The binder covers a patch of a bacterial acetyltransferase where histidine-bearing strands meet a short loop and the helical stretch that follows it. This surface mixes small nonpolar side chains with acidic groups and exposed backbone.

Target sequence: MSEPTITDVPEQHRYEISVDGVRAGLAAYHDSGDQRDFHHTEIDKAFGGQGLASKLIAYALADTKAAGKQIVPSCSFVEAYVAKHPEYAAQ

Starting antibody Fv, heavy and light chains: VH: EVQLVESGGGLVKPGGSLKLSCAASGFTISEAHMSWVRQSPEKRLEWVATIFRVASFKYYPDSVKGRFTISRDNAKNTLYLQMSSLRSDDTAIYYCTRSRTIGEKKAYWGQGTILTVSS VL: DIVVTQSPKFMSTSAGDRVSITCKARQDEYPVYNWYQQKPGQSPKLLIYRAKTRHTGVPDRFTGSGSGTDFTLTISSVQSEDVADYFCQQHYGSEYTFGAGTKLELK

Predicted complex (target, then binder):
């Protein structure tokens, strides 16, 4: 089983997660000033049930924080994720 | 039936402080995104604060950032806006609003409470 | 800051007329526009959300249209109860920006 690969694709305004070279999902964002608004998260059904959405969001939020941007958890998956991970509660 | 009732408005001098309240009924306040929106005497609407269902996610425009703090008390089902360093251009009707998701729609508005900041 | 430009500022029309109010945003990355009606002495009331969807109980003479940066509220046959101020609103990031408003009156 290959480790998923997660990359920021700034020209597409999203993070992408891939497994064995196949894109399995994405986390779409919009930047505004010092904020990054995560407004949509999806994982292809063929890759469901493997914890990929949590891995994708974990990477995306850590990358956003490291870049000094504030997180806006507009999509329901990201909001649920930050509710369970208090390290993001304080921003 | 969803109901939002604001209170705590009044007359304050520049530099003063005031805390607004919004009592919510017909829903659990911690299960919604709650906001304050103000309307100037010239009828201009301006968003001034939002608190998410996860209470540590709070957002403000630059015009009030550092001076206003949104909060809630889940036990009392009440939303608050703590305001400090008030200026004459903070004079407005302050509305409490509820939405299901950030940025989409504000279907529920209170009646408003009036803040006047004047020498 | 997002600047939402709403026009016209003022509109005087006859009952039964078709009228349009437009909003233009600086950015076209957010397709979400809402429209609100505010009658004298009342709070704003949601009419249209997500640019085109009527809120519950809104008459079908109110229609939202447009995409990108240009959005329109159309009232196909103005009634006397439609005398009000109208506001568009755009969401961008954590921010909400309202248009300056349009006052609709009957002749």
């Amino acid at each position: 089983m290959s480790e998923p690969t997660i990359t920021d694709v700034p020209e597409q305004h999203r993070y992408e997660i891939s497994v064995d070279g196949v894109r399995a999902g994405l986390a779409a964002y919009h930047d505004s000033g010092d904020q990054r608004d995560f407004h949509h998260t999806e994982i292809d059904k063929a890759f469901g049930g493997q914890g990929l959405a949590s891995k994708l969001i974990a990477y995306a939020l850590a990358d956003t924080k490291a870049a000094g941007k504030q997180i806006v958890p507009s999509c329901s998956f990201v909001e649920a994720y930050v509710a369970k991970h208090p390290e993001y509660a304080a921003q | 039936e969803v109901q939002l009732v604001e209170s705590g408005g009044g007359l304050v001098k520049p530099g003063g402080s005031l805390k607004l309240s919004c009592a919510a009924s017909g829903f659990t306040i911690s299960e919604a995104h709650m906001s304050w929106v103000r309307q100037s005497p010239e009828k201009r609407l301006e968003w001034v604060a939002t608190i998410f269902r996860v209470a540590s996610f709070k957002y403000y425009p630059d015009s009030v950032k550092g001076r206003f703090t949104i909060s809630r008390d889940n036990a009392k089902n009440t939303l608050y806006l703590q305001m400090s360093s008030l200026r004459s251009d903070d004079t407005a009707i302050y509305y409490c609003t509820r939405s299901r998701t950030i940025g989409e729609k504000k279907a529920y508005w209170g009646q408003g409470t009036i803040l006047t900041v004047s020498s | 800051d997002i600047v939402v430009t709403q026009s016209p500022k003022f509109m005087s029309t006859s009952a039964g007329d078709r009228v349009s109010i437009t909003c233009k945003a600086r950015q076209d990355e957010y397709p979400v526009y809402n429209w609100y009606q505010q009658k004298p002495g009342q709070s704003p009331k949601l009419l249209i959300y997500r640019a085109k969807t009527r809120h519950t109980g809104v008459p079908d003479r109110f229609t939202g249209s447009g995409s990108g940066t240009d959005f329109t509220l159309t009232i196909s046959s103005v009634q006397s109860e439609d005398v009000a101020d109208y506001f568009c609103q755009q969401h961008y990031g954590s921010e909400y920006t309202f248009g300056a408003g349009t006052k609709l009156e009957l002749k």

Residues are numbered sequentially along each chain, not by an antibody scheme. All structures and binding outcomes here come from computation rather than measurement. Each mutant is made from the working design, the best so far, which at first is the starting antibody.

## Mutant 1

Problem: Characterise the predicted binding outcome of heavy-chain F57Y with light-chain S94N.

Solution: Predicted binding is impaired. Neither the starting antibody nor the mutant can be placed reliably on the target, so contacts offer no explanation. Both swaps are dropped.

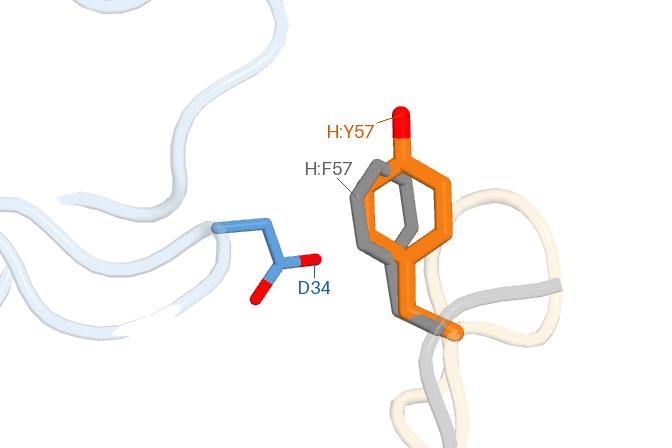
Heavy-chain F57Y near target D34, with the old binder overlaid on the new pose (old side chain gray, new one orange, target residues blue). Only one of the repeated predictions is pictured each time, with dashes for its possible hydrogen bonds; the text counts only contacts that most of the models share.

## Mutant 2

Problem: True or false: light-chain G93K would cost the binder some of its predicted binding.

Solution: True, some is lost. A long, positive side chain replaces flexible glycine in CDR-L3, but its effect on contacts is unclear because both poses are uncertain. The working design stands.

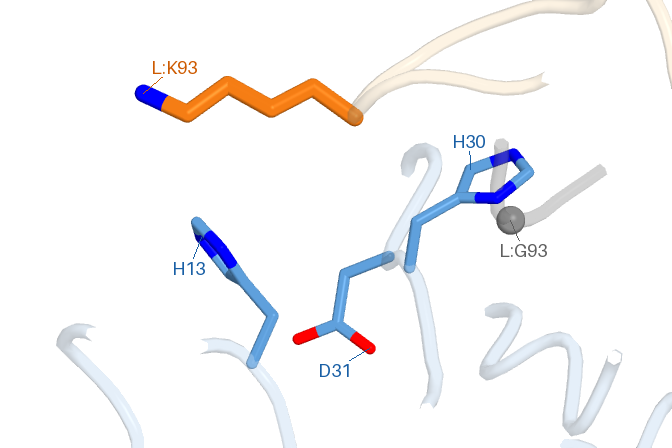
Light-chain G93K near target H13, H30 and D31, with the old binder overlaid on the new pose.

## Mutant 3

Problem: Could heavy-chain F52Y cost the binder some of its grip?

Solution: Yes, the modelled grip loosens. The swap adds a hydroxyl to a CDR-H2 ring, with no dependable pose before or after to show why that hurts. It is set aside.

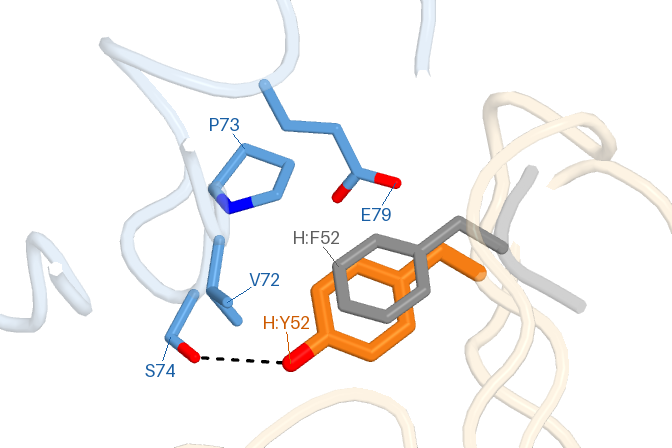
Heavy-chain F52Y with target V72, P73, S74 and E79.

## Mutant 4

Problem: The claim is that the heavy-chain Y59Q mutant and the working design bind about equally. True or false?

Solution: False; the mutant is predicted to bind worse. A flexible amide replaces an aromatic ring in CDR-H2, but the interface remains too uncertain to interpret. The starting antibody stays.

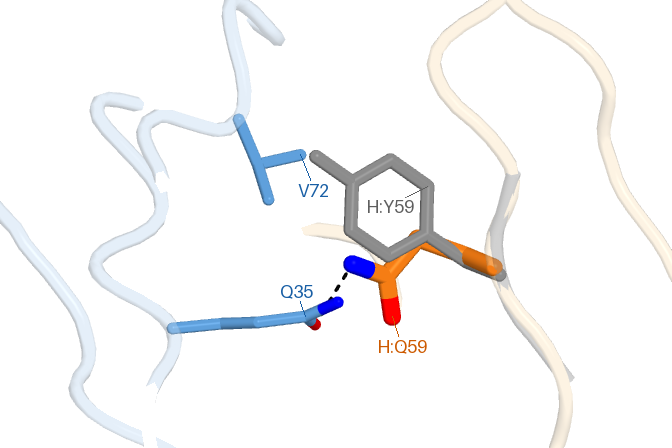
Heavy-chain Y59Q near target Q35 and V72, with the old binder overlaid on the new pose.

## Mutant 5

Problem: How does heavy-chain H33R alter the way the binder recognises the target?

Solution: Predicted recognition improves, and a well-defined pose emerges. The new CDR-H1 arginine forms a salt bridge with target E79, rests against target S74 and hydrogen-bonds to that serine's backbone. Longer than histidine and reliably positive, arginine probably anchors the antibody by reaching both the acid and the loop. This mutant becomes the working design.

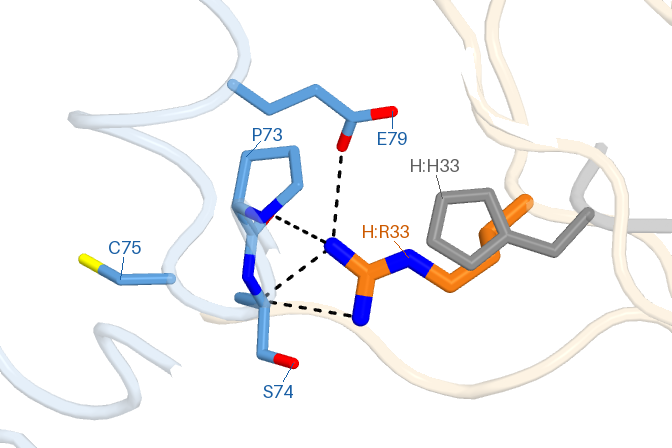
Heavy-chain H33R with target P73, S74, C75 and E79.

## Mutant 6

Problem: Characterise the binding outcome of light-chain Y92N.

Solution: Computed binding is impaired. The CDR-L3 tyrosine lies against target H30, whereas with asparagine the whole pose becomes uncertain. A small polar amide may be a poor fit beside the target's histidines. The tyrosine stays.

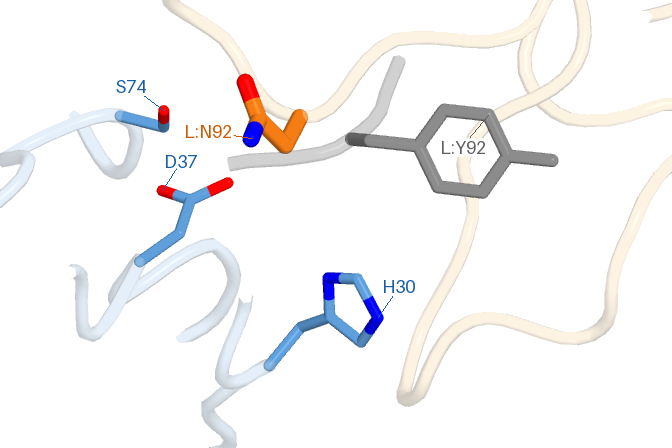
Light-chain Y92N overlaid on the earlier pose, near target H30, D37 and S74.

## Mutant 7

Problem: True or false: heavy-chain Y59D would cost the binder some of its binding.

Solution: True, and the predicted loss is large. The CDR-H2 tyrosine hydrogen-bonds to the backbone of target I71 and leans on target V72; the mutant has no reliable placement. Aspartate probably lacks the reach and nonpolar surface for this spot, which would also fit the earlier loss with glutamine. The swap is dropped.

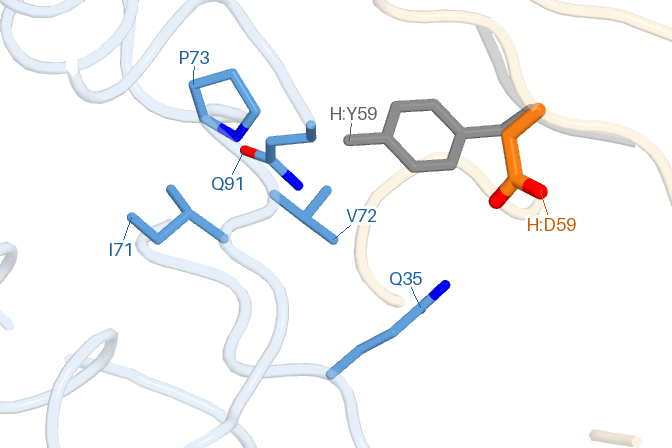
Heavy-chain Y59D overlaid on the earlier pose, near target I71, V72 and P73.

## Mutant 8

Problem: Could heavy-chain S56V with light-chain S94T cost the binder some of its grip?

Solution: No, the modelled grip tightens. In CDR-H2, serine's hydrogen bond to the backbone of target A89 gives way to valine packing against that alanine, a natural nonpolar pairing. In CDR-L3, serine's hydrogen bond to target Q35 disappears, and threonine only grazes target D37, V72 and S74.

Elsewhere, heavy-chain I102 meets target S76 and light-chain Y30 meets target H40, while heavy-chain Y59 loses its bond to target I71. Better packing may outweigh the lost bonds, though neither swap can be credited alone. Both are carried forward.

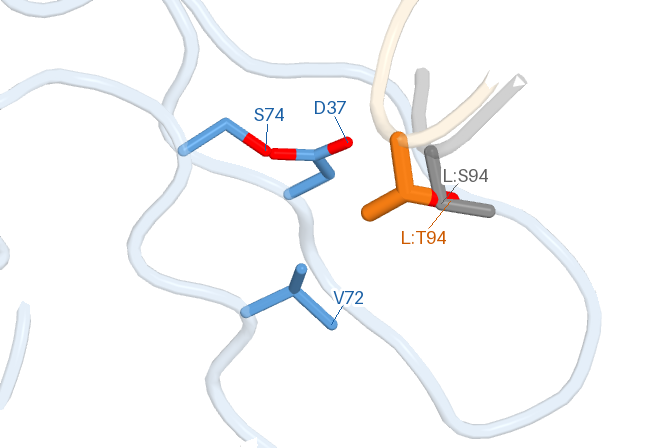
Light-chain S94T near target D37, V72 and S74, with the old binder overlaid on the new pose.

## Mutant 9

Problem: The light-chain D28R mutant and the working design bind about equally. True or false?

Solution: False; the mutant is predicted to bind better. The CDR-L1 aspartate merely brushes target H30, and arginine finds no lasting partner, but neighbouring light-chain E29 gains a hydrogen bond to target H13. The benefit may be indirect, through loop shape or a charge better suited to an acidic target. The swap joins the working design.

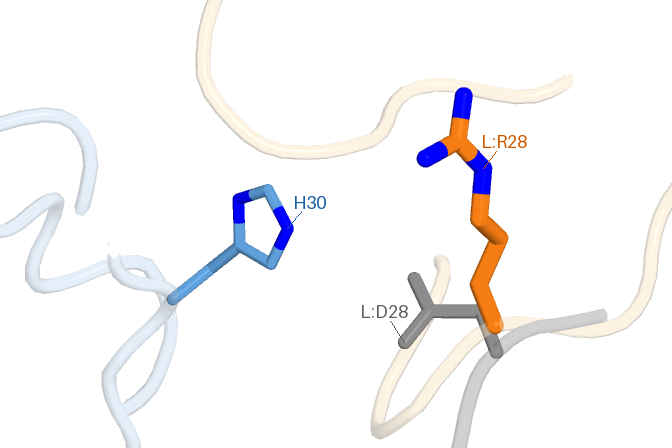
Light-chain D28R with target H30.

## Mutant 10

Problem: How do heavy-chain F57Y and light-chain Y30T together alter recognition?

Solution: Predicted recognition worsens sharply. Heavy-chain Y57 keeps phenylalanine's packing against target P73, V82 and A89, adds target A90, and hydrogen-bonds to the backbone of target Y88 and A90. In CDR-L1, however, threonine keeps none of tyrosine's contact with target A28, H39 and H40. Light-chain E29 also lets go of target H13, and light-chain Y92 of target H39.

Losing the ring over the strands seems the likelier cause, although the swaps are not separated. Neither is kept.

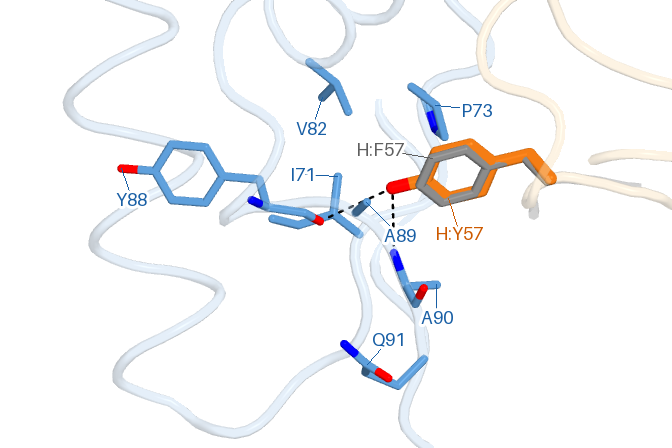
Heavy-chain F57Y with target P73, V82, Y88, A89 and A90.

## Mutant 11

Problem: Characterise the binding outcome of heavy-chain R33L with light-chain E29T.

Solution: Computed binding is severely impaired, and the pose is no longer dependable. Leucine cannot reproduce arginine's salt bridge to target E79 or its hydrogen bond to the backbone of target S74. That plausibly dominates, since histidine here also leaves the pose uncertain, but the light-chain glutamate that bonds to target H13 is removed too. Both swaps are dropped.

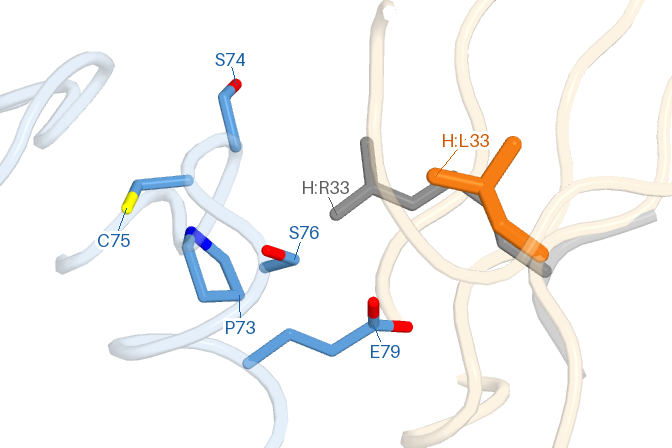
Heavy-chain R33L overlaid on the earlier pose, near target P73, S74 and E79.

## Mutant 12

Problem: True or false: heavy-chain F52Y with heavy-chain F57Y would cost the binder some of its binding.

Solution: False; it gains predicted binding. Heavy-chain Y52 covers target P73, S74 and E79, just as phenylalanine does. Heavy-chain Y57 stays against target P73 and A89, trades target V82 for A90, and hydrogen-bonds to the latter's backbone.

Tyrosine may suit this surface by combining ring packing with a hydroxyl for exposed backbone. Each swap appears earlier in a losing mutant, so context probably matters, and their separate shares here are unknown. Both are kept.

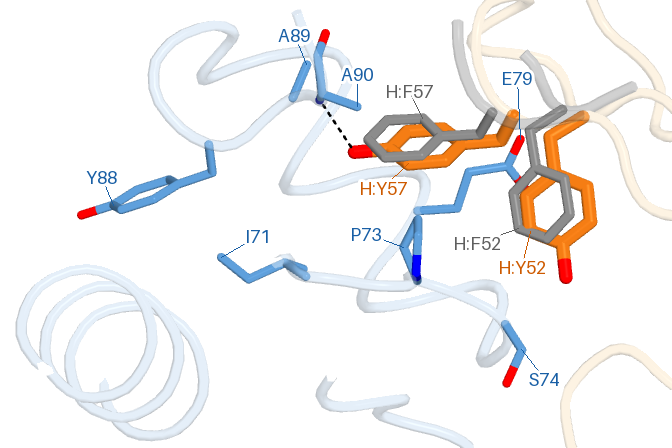
Heavy-chain F52Y and F57Y with target P73, S74, E79, A89 and A90.

## Mutant 13

Problem: Could heavy-chain I29F cost the binder some of its grip?

Solution: Yes, the modelled grip loosens greatly. Neither side chain holds a contact with the target, yet the binder moves. Heavy-chain R33 and Y57 lose hydrogen bonds to the backbone of target P73 and A90 respectively, and light-chain Y30 leaves target L26. The bulkier ring may distort CDR-H1 from within. Isoleucine stays.

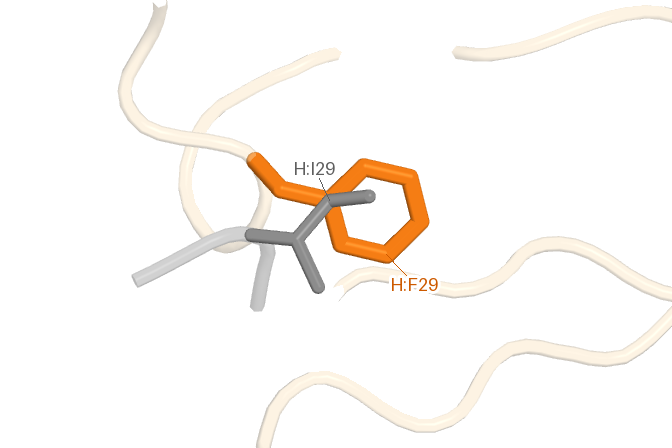
Heavy-chain I29F, with no target residue near enough to draw.

## Mutant 14

Problem: The claim is that the light-chain Y92V mutant and the working design bind about equally. True or false?

Solution: True, predicted binding is about equal. Tyrosine now rests against target H39, while valine makes no persistent contact, so that packing appears dispensable. Given the earlier loss with asparagine, nonpolar character may matter more here than the ring itself. The working design is unchanged.

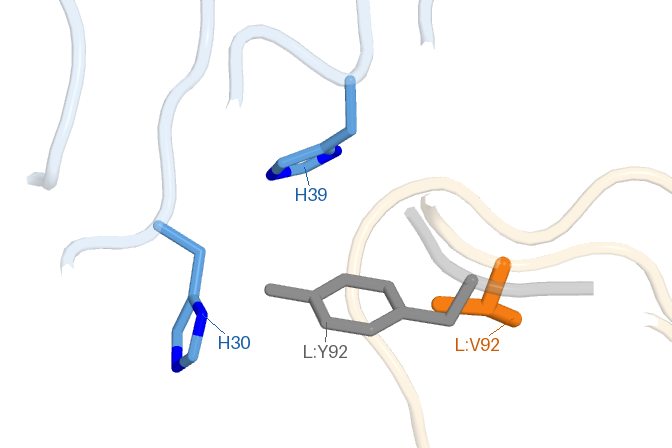
Light-chain Y92V with target H30 and H39.

## Mutant 15

Problem: How do heavy-chain I102F and light-chain G93K together alter recognition?

Solution: Predicted recognition improves. In CDR-H3, isoleucine touches target F77; phenylalanine lies against both target F77 and S76, and its own backbone hydrogen-bonds to that serine. In CDR-L3, glycine only skims target D37, H39 and S74, whereas lysine stretches along target H30, D37 and H39 and hydrogen-bonds to H30. Heavy-chain R33 gains packing against target E79, while heavy-chain Y59 leaves target V72 and light-chain Y92 leaves target H39.

Pairing aromatic rings and bringing a positive charge near an acid could both help. Neither is isolated here, and the lysine swap alone fares worse in the starting antibody. Both are carried forward.

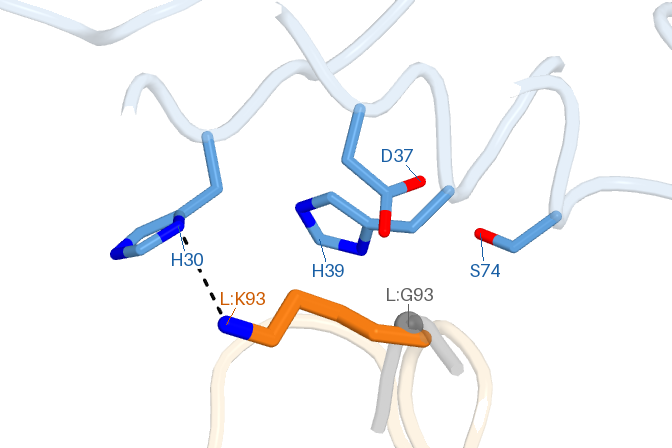
Light-chain G93K with target H30, D37, H39 and S74.

## Mutant 16

Problem: Characterise the binding outcome of heavy-chain R53H with light-chain E29S.

Solution: Computed binding is greatly impaired. The CDR-H2 arginine lies along target E79, A80 and A83, with its backbone bonded to E79, while the light-chain glutamate just grazes target H39. Neither replacement keeps a stable contact. The binder shifts, and heavy-chain R33 loses its bond to the backbone of target P73. Histidine may be too short to span the helix, though either swap could contribute. Both are dropped.

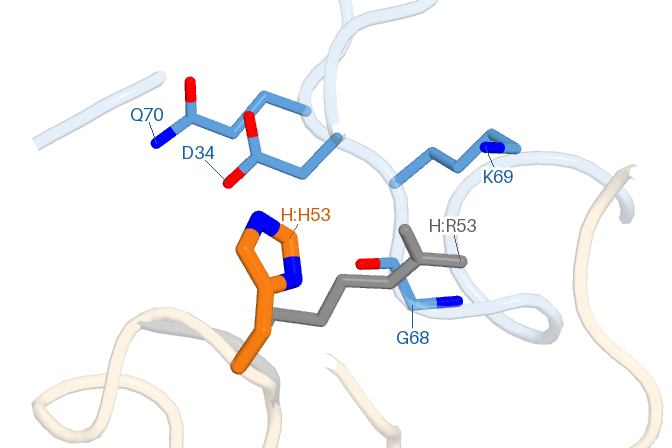
Heavy-chain R53H near target D34, G68, K69 and Q70, with the old binder overlaid on the new pose.

## Mutant 17

Problem: True or false: heavy-chain V54A would cost the binder some of its binding.

Solution: True, much predicted binding is lost. The CDR-H2 valine nestles against target V82 and A83, and with alanine no trustworthy pose remains. A lone methyl group probably cannot cover this nonpolar face of the helix. Valine stays.

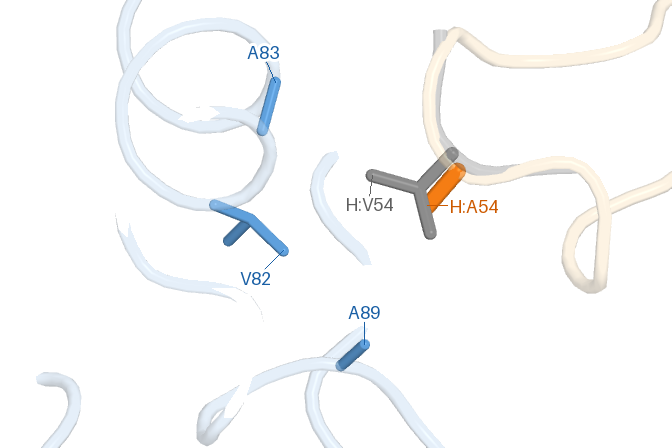
Heavy-chain V54A overlaid on the earlier pose, near target V82, A83 and A89.

## The resulting design

The best design is mutant 15, with a confidently modelled interface and far better predicted binding than the start. It carries heavy-chain H33R, F52Y, S56V, F57Y and I102F, and light-chain D28R, G93K and S94T.

Final sequence: VH: EVQLVESGGGLVKPGGSLKLSCAASGFTISEARMSWVRQSPEKRLEWVATIYRVAVYKYYPDSVKGRFTISRDNAKNTLYLQMSSLRSDDTAIYYCTRSRTFGEKKAYWGQGTILTVSS VL: DIVVTQSPKFMSTSAGDRVSITCKARQREYPVYNWYQQKPGQSPKLLIYRAKTRHTGVPDRFTGSGSGTDFTLTISSVQSEDVADYFCQQHYKTEYTFGAGTKLELK

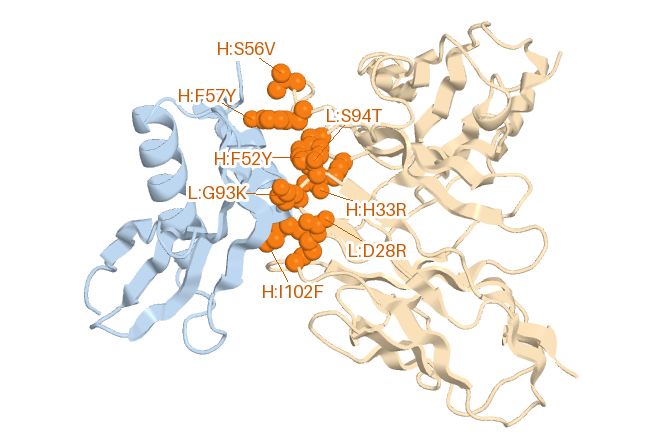
The final complex, with the target pale blue, the binder pale orange and side chains that differ from the start as orange spheres.

## What this target wants

The predictions favor an arginine at heavy-chain 33, pairing with target E79 and bonding to the backbone of target P73 and S74. Around it, they favor close cover of the loop and helices: heavy-chain Y52 over the loop, long heavy-chain R53 along target E79, A80 and A83, and branched heavy-chain V54 against target V82 and A83. Heavy-chain Y57 adds a ring and hydrogen bonds to the backbone of target I71 and A90, while heavy-chain T101 and aromatic F102 together cover target S76 and F77.

On the strands, the favored arrangement has a ring at light-chain 30 against target A28 and H40, and a lysine at light-chain 93 across target H30, D37 and H39. Several of these preferences rest on paired swaps and may depend on the arginine anchor being present.

The predictions argue against removing that anchor, shrinking heavy-chain V54, enlarging heavy-chain I29 to a ring, or putting smaller polar residues at heavy-chain 59 or light-chain 92. Shortening heavy-chain R53 or light-chain Y30 also looks risky, though each is seen only alongside another swap.